User: The target is a TIGR02450 family Trp-rich protein from Pseudomonadota.

Target sequence: MSTKINPKKLLLSKWTAVAPRNKEKHFIVTKLLLPENPPTPLEFIELEAVYSKRVHVLPWRALNDTAAWRPGWH

Starting minibinder: SENRAEALAVLAAGKPSPKQRRKVFRKVRRQLFRELKKIYPNMSKKSISKEASQPAAPIVKNMPIAFMAQVDAEEDEDEDD

Co-folded model of the target and the binder:
Amino acid sequence: MSTKINPKKLLLSKWTAVAPRNKEKHFIVTKLLLPENPPTPLEFIELEAVYSKRVHVLPWRALNDTAAWRPGWH
Amino acid sequence: SENRAEALAVLAAGKPSPKQRRKVFRKVRRQLFRELKKIYPNMSKKSISKEASQPAAPIVKNMPIAFMAQVDAEEDEDEDD
């Protein structure tokens, strides 16, 4: 566990794809997909690509993969 | 009198006022504008402003009221480029 991410604080966070595809390099978390049952932990988020404005749904834990994601816009 | 009860009901429901939403939206857009200018230095101010506004809207729309109050209370840069 190389990075401690608090998923409840991911909203507005900025991310860079280390190996961009489809010209989608810079991303921002625009929505936390909160589970219907509050005791159930948050699992999924929406990332919006800055360039394409395409929204991608992925598990927030995927942001821990430093081979794929770097915090901040670079 | 009734306005006070109405305002308390809004706060109990956890809904931000339109004024607070606009203030937080402007702060979020300003932060995004600065970051976008760093990664797209040759993009016009008009285009950057449009690009910053697009993600700022859903972020503020989905922002919890407690987090919005935190953003509103944060000391932020008043100066612009």
């Amino acid at each position: 566990m190389s990075t401690k991410i608090n998923p409840k604080k991911l909203l507005l966070s900025k991310w860079t794809a280390v190996a961009p595809r489809n010209k989608e390099k810079h991303f921002i978390v625009t929505k936390l997909l909160l589970p219907e049952n509050p005791p159930t932990p948050l699992e999924f988020i929406e990332l919006e690509a800055v360039y394409s404005k395409r929204v991608h749904v992925l598990p927030w834990r995927a942001l821990n993969d430093t081979a794929a994601w770097r915090p901040g816009w670079h | 009198s009734e306005n006070r009860a109405e305002a308390l009901a809004v706060l109990a429901a956890g809904k931000p006022s339109p004024k607070q939403r606009r203030k937080v939206f402007r702060k979020v857009r300003r932060q995004l504008f600065r970051e976008l200018k760093k990664i797209y230095p040759n993009m016009s101010k008009k285009s950057i402003s449009k690009e910053a506004s697009q993600p700022a809207a859903p972020i503020v729309k989905n922002m919890p009221i407690a987090f919005m109050a935190q953003v509103d209370a944060e000391e932020d840069e008043d100066e612009d480029d």

All structures and binding effects discussed here are computed, not measured.

What does the edit P58K do? Binder P58, in helix 3, rests against target T30.

Model: It is predicted to boost binding and is carried forward. K58 keeps the T30 contact and adds a salt bridge to target E48, which probably outweighs a lost hydrogen bond between binder Q54 and target K53.

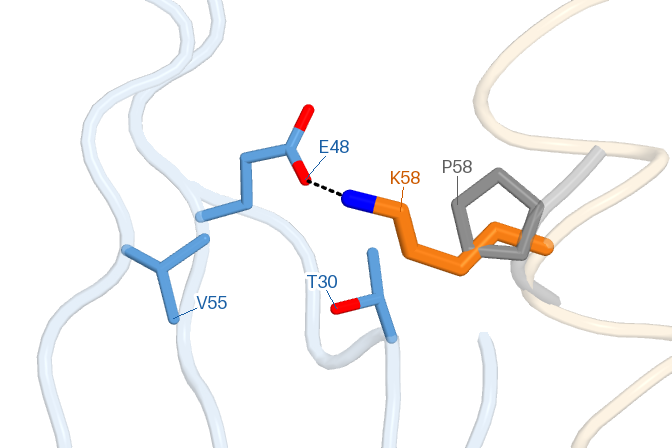
P58K near target T30, E48 and V55, with the old side chain gray, the new one orange and target residues blue. Here and below, any dashes link polar atoms that lie close in one sampled model; the text goes by what most predictions agree on, which may be fewer bonds.

User: Binder L36, in helix 2, lies against target W73. What about L36R?

Model: Predicted binding diminishes sharply, so L36 stays. No reliable bound structure emerges, perhaps because a charged side chain suits this hydrophobic contact poorly.

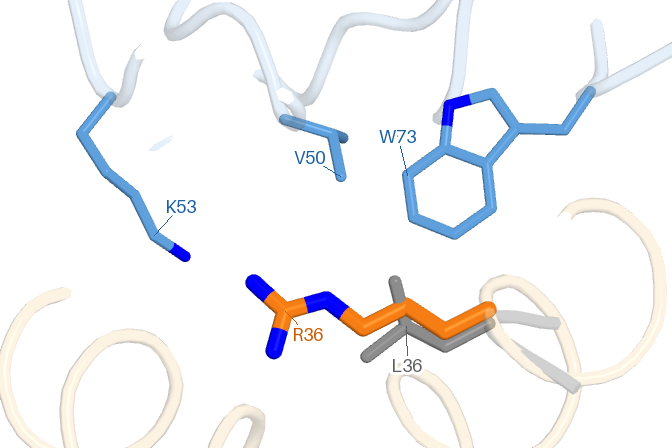
L36R laid onto the earlier pose, with target V50, K53 and W73.

User: And L32F, where helix 2 meets target L12 and I28?

Model: This mutant is predicted to diminish binding greatly and is dropped. Its placement on the target is uncertain. Phenylalanine is still hydrophobic, so the trouble may be its larger, rigid ring.

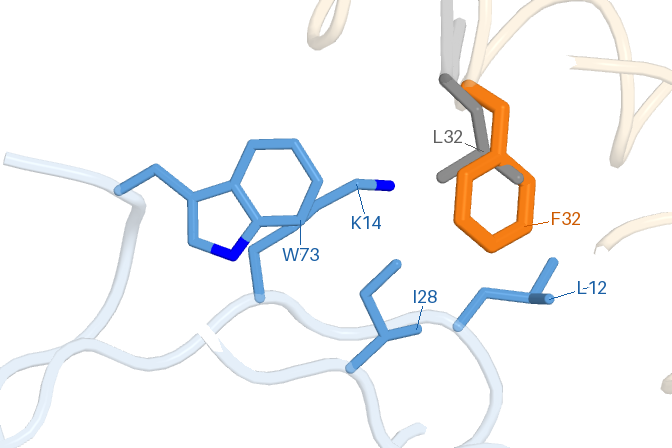
L32F with target L12, K14, I28 and W73.

User: Binder E35, also in helix 2, touches target K14 and W73. How does E35Y fare?

Model: Modelled binding diminishes steeply, and E35 remains. There is no dependable complex to inspect. Tyrosine removes a negative charge near K14, but the cause is unclear.

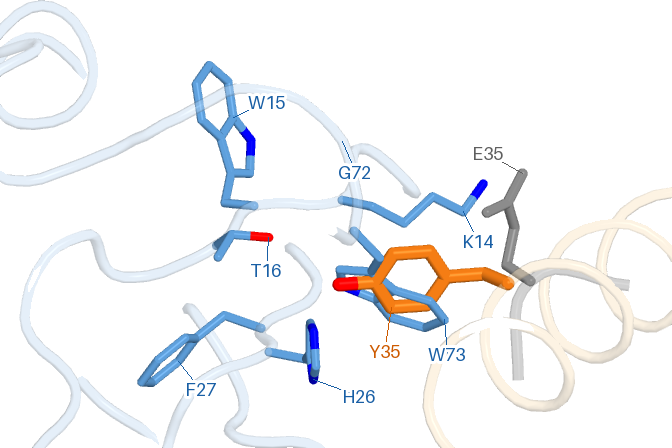
E35Y laid onto the earlier pose, with target residues including K14, H26 and W73.

User: Suppose E35R, E51Y and I59A come together. E35 touches target K14 and W73; in helix 3, E51 forms a salt bridge with target K53, and I59 nestles among target L11, L12, I28 and T30.

Model: Together they are predicted to diminish binding severely, and none is kept. No trustworthy arrangement appears. Repulsion from K14, a lost salt bridge and reduced hydrophobic packing could each contribute.

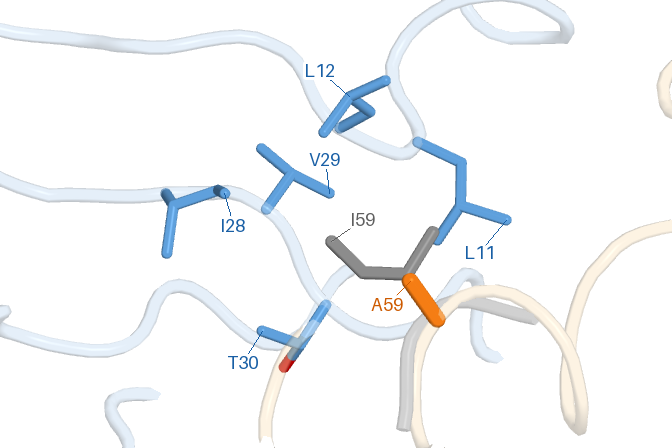
I59A laid onto the earlier pose, with target L11, L12, I28, V29 and T30.

User: In helix 4, binder F67 leans on target K9. What comes of F67Q?

Model: A boost in binding is predicted, making this the best design so far. Q67 only grazes target L11, so the contacts do not explain the gain.

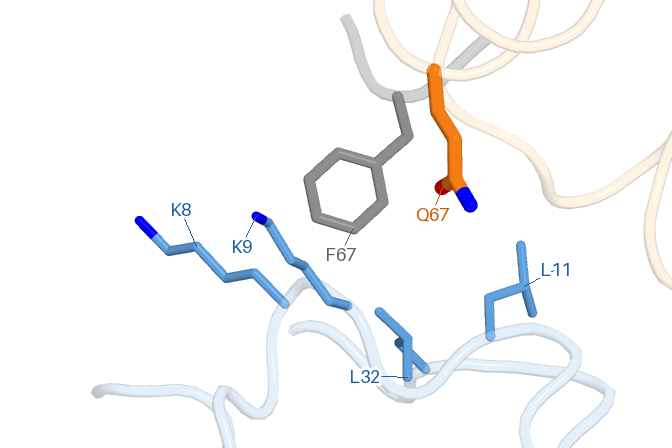
F67Q with target K8, K9, L11 and L32.

User: What about I39S? This helix 2 isoleucine sits against target H26 and W73.

Model: It is predicted to diminish binding greatly, so I39 is retained. The binder cannot be placed with confidence. Serine is probably too small and polar to cover those rings.

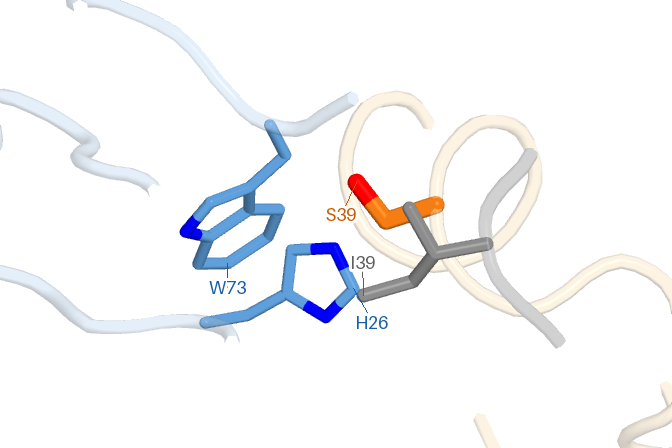
I39S laid onto the earlier pose, with target H26 and W73.

User: Binder P55, in helix 3, just brushes target K53. What does P55L do?

Model: The edit is predicted to boost binding and joins the best design so far. L55 reaches target I28. Binder Y40 gains contact with target V50, and binder Q54 regains its hydrogen bond to K53, while binder L32 and K58 lose contact with target I28 and T30, respectively. Leucine likely covers the hydrophobic surface better, and replacing proline may steady the helix.

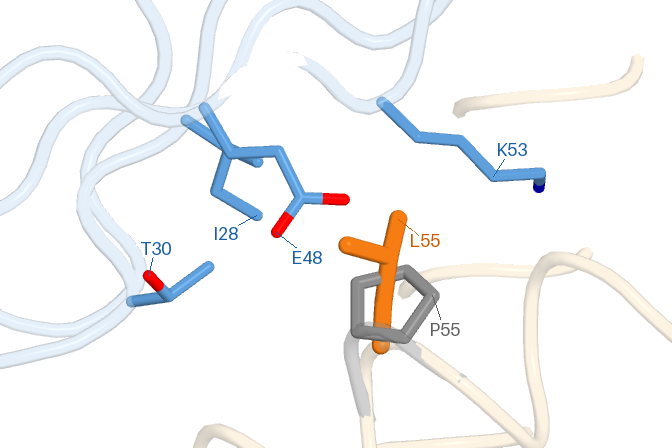
P55L with target I28, T30, E48 and K53.

User: How about E51N, Q67M and D72L together? E51 pairs with target K53, Q67 now rests on target L11, and D72, in helix 4, has no lasting target contact.

Model: The combination is predicted to boost binding, and all three carry forward. N51 hydrogen-bonds to K53 in place of the salt bridge, M67 touches target L11 and L12, and L72 still has no steady partner. Binder K58 loses packing against target E48 but keeps their salt bridge. Methionine's hydrophobic contacts may help, though no edit can be credited alone.

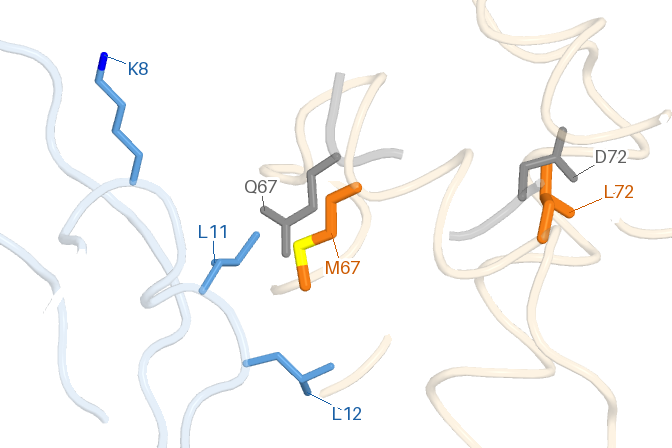
Q67M and D72L with target K8, L11 and L12.

User: What if I59V shortens the side chain touching target L11, L12, I28 and T30?

Model: Predicted binding is about unchanged, so I59 stays. V59 loses I28 but holds the others, and binder K58 packs against target E48 again. Valine apparently preserves enough of the branched, hydrophobic shape.

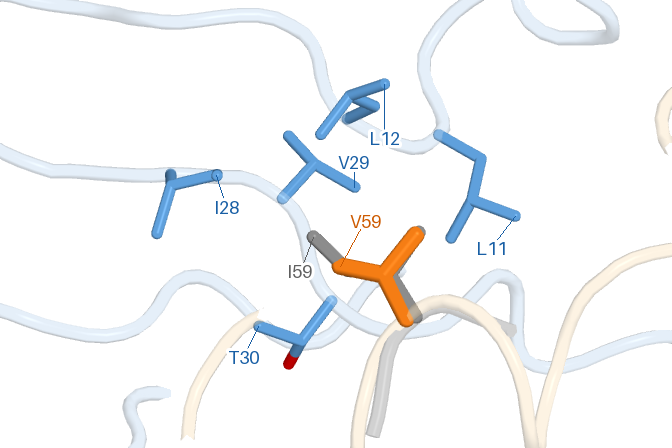
I59V with target L11, L12, I28, V29 and T30.

User: Binder N51 hydrogen-bonds to target K53. Does N51Q change anything?

Model: Expected binding holds level, and N51 is kept. The longer glutamine bonds to the backbone of target V50 instead, plausibly an even trade.

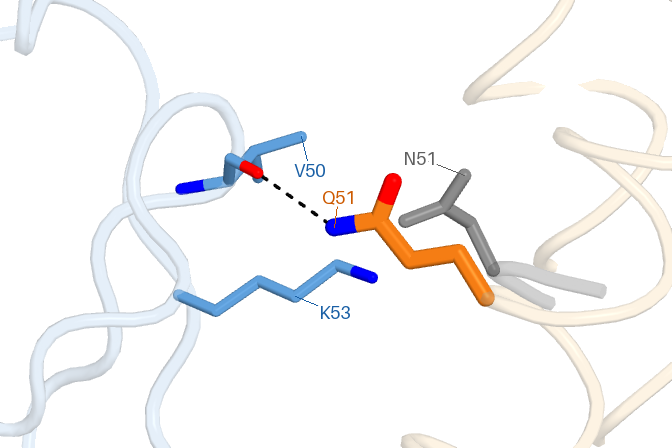
N51Q with target V50 and K53.

User: And E35W? Binder E35 touches target K14 and W73, and at this stage has a salt bridge to K14.

Model: This mutant is predicted to bind about as well as the best design so far, and is not adopted. W35 contacts target L12, K14 and W73. The salt bridge goes, as does a hydrogen bond from binder N62 to the backbone of target T30. Broader packing may compensate, so the negative charge seems dispensable. The contacts do not show why tyrosine, in an earlier design, fares so differently.

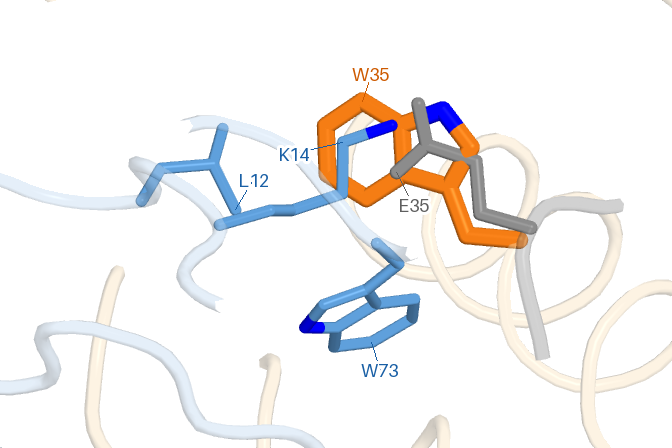
E35W with target L12, K14 and W73.

User: Binder L55 lies against target I28. What happens when L55P restores proline?

Model: That is predicted to diminish binding, so L55 remains. Proline only skims target I28, T30 and E48. Binder Y40 swaps target V50 for a hydrogen bond to target H26, while binder L32 and Q54 pack against target I28 and K53, respectively. These shifts seemingly cannot replace what leucine provides.

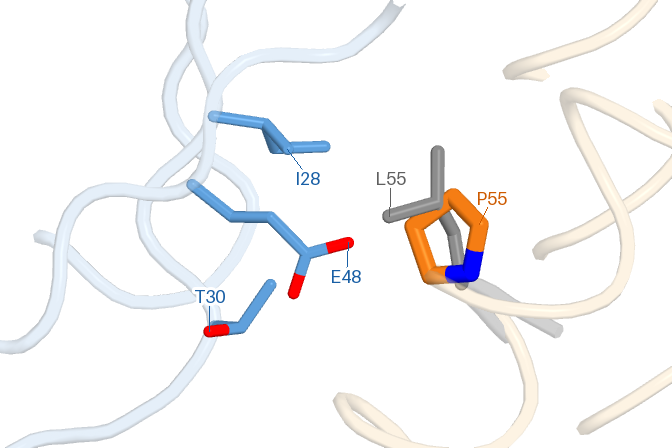
L55P with target I28, T30 and E48.

User: What does E35R do alone, given that glutamate's salt bridge to target K14 and contact with target W73?

Model: Computed binding diminishes drastically, and the edit is discarded. No credible complex results. Arginine would bring a positive charge near K14, a likely repulsion that glutamate and tryptophan both avoid.

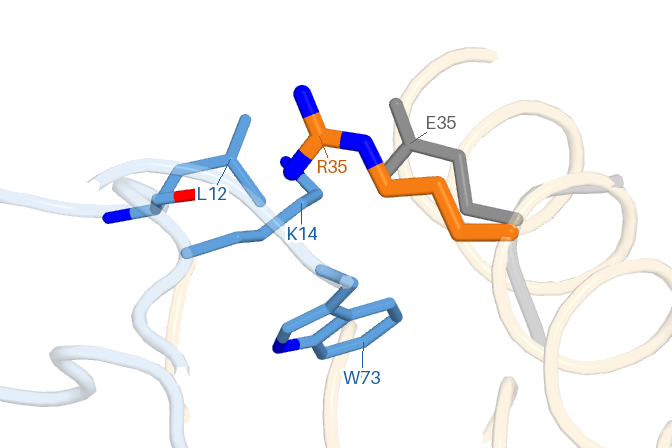
E35R laid onto the earlier pose, with target L12, K14 and W73.

User: Consider L36I, I59V and N62D. L36 touches target W73, and I59 meets target L11, L12, I28 and T30. N62, in helix 3, bonds to the T30 backbone and rests on target K31.

Model: Little change in binding is predicted, and the best design so far stands. I36 touches W73 and target V50, V59 loses I28, and D62 merely brushes L11 and K31. Binder Y40 hydrogen-bonds to target H26, and both it and binder M43 reach target Y51. Those gains may offset the losses along helix 3.

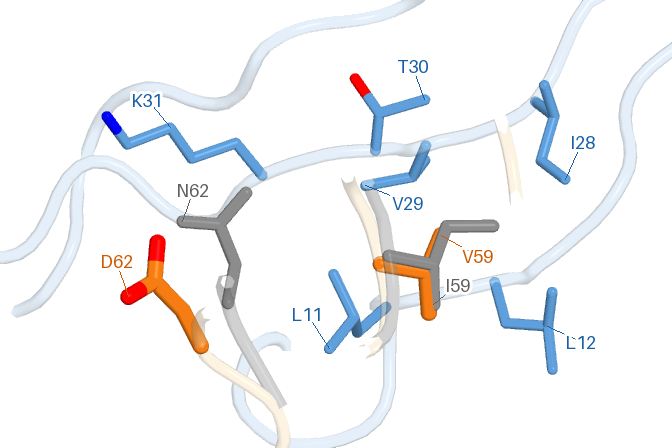
I59V and N62D with target L11, L12, I28, V29, T30 and K31.

User: What about L32Y, Q54M and N62L? L32 touches target L12, Q54 hydrogen-bonds to target K53, and N62 engages target K31 and the T30 backbone.

Model: They are predicted to diminish binding greatly and are left out. Y32 moves to target W73, M54 hardly reaches K53, and L62 lies against L12 and T30, leaving neither hydrogen bond. Binder M63 gains L12, but binder L36, L55 and I59 lose target W73, I28 and L11, respectively. This suggests a shifted interface, with no single edit clearly responsible.

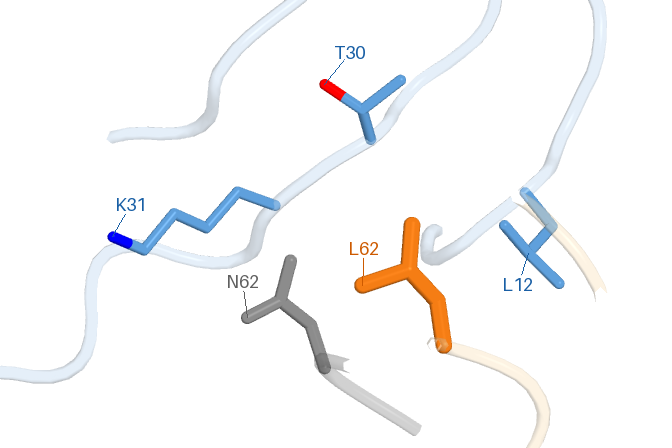
N62L with target L12, T30 and K31.

User: Which design ranks highest overall?

Model: The one carrying E51N, P55L, P58K, F67M and D72L relative to the start. Together these edits are predicted to boost binding greatly, with a confidently modelled interface.

Its sequence is: SENRAEALAVLAAGKPSPKQRRKVFRKVRRQLFRELKKIYPNMSKKSISKNASQLAAKIVKNMPIAMMAQVLAEEDEDEDD

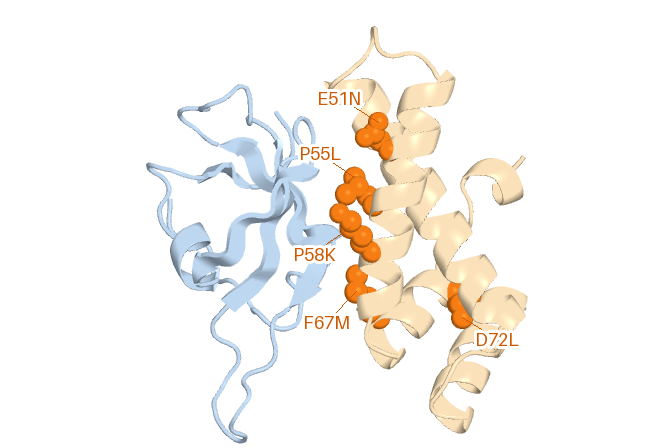
The final complex, with the target pale blue, the binder pale orange and side chains that differ from the start as orange spheres.

User: What does this target want from a binder?

Model: The predictions favor nonaromatic hydrophobic side chains over two patches. Binder L32, L55, I59, M63 and M67 cover target L11, L12 and I28, while binder L36 and I39 cover target W73 and H26. Nearby, binder Y40 meets target V50. Valine is tolerated at binder position 59.

Around these patches, they favor polar partners: binder K58 for target E48, binder E35 for target K14 (tryptophan does about as well), binder N51 and Q54 for target K53, and binder N62 for the backbone of target T30.

In the binder, they argue against arginine at 35 or 36, tyrosine at 35, phenylalanine at 32, serine at 39 and proline at 55.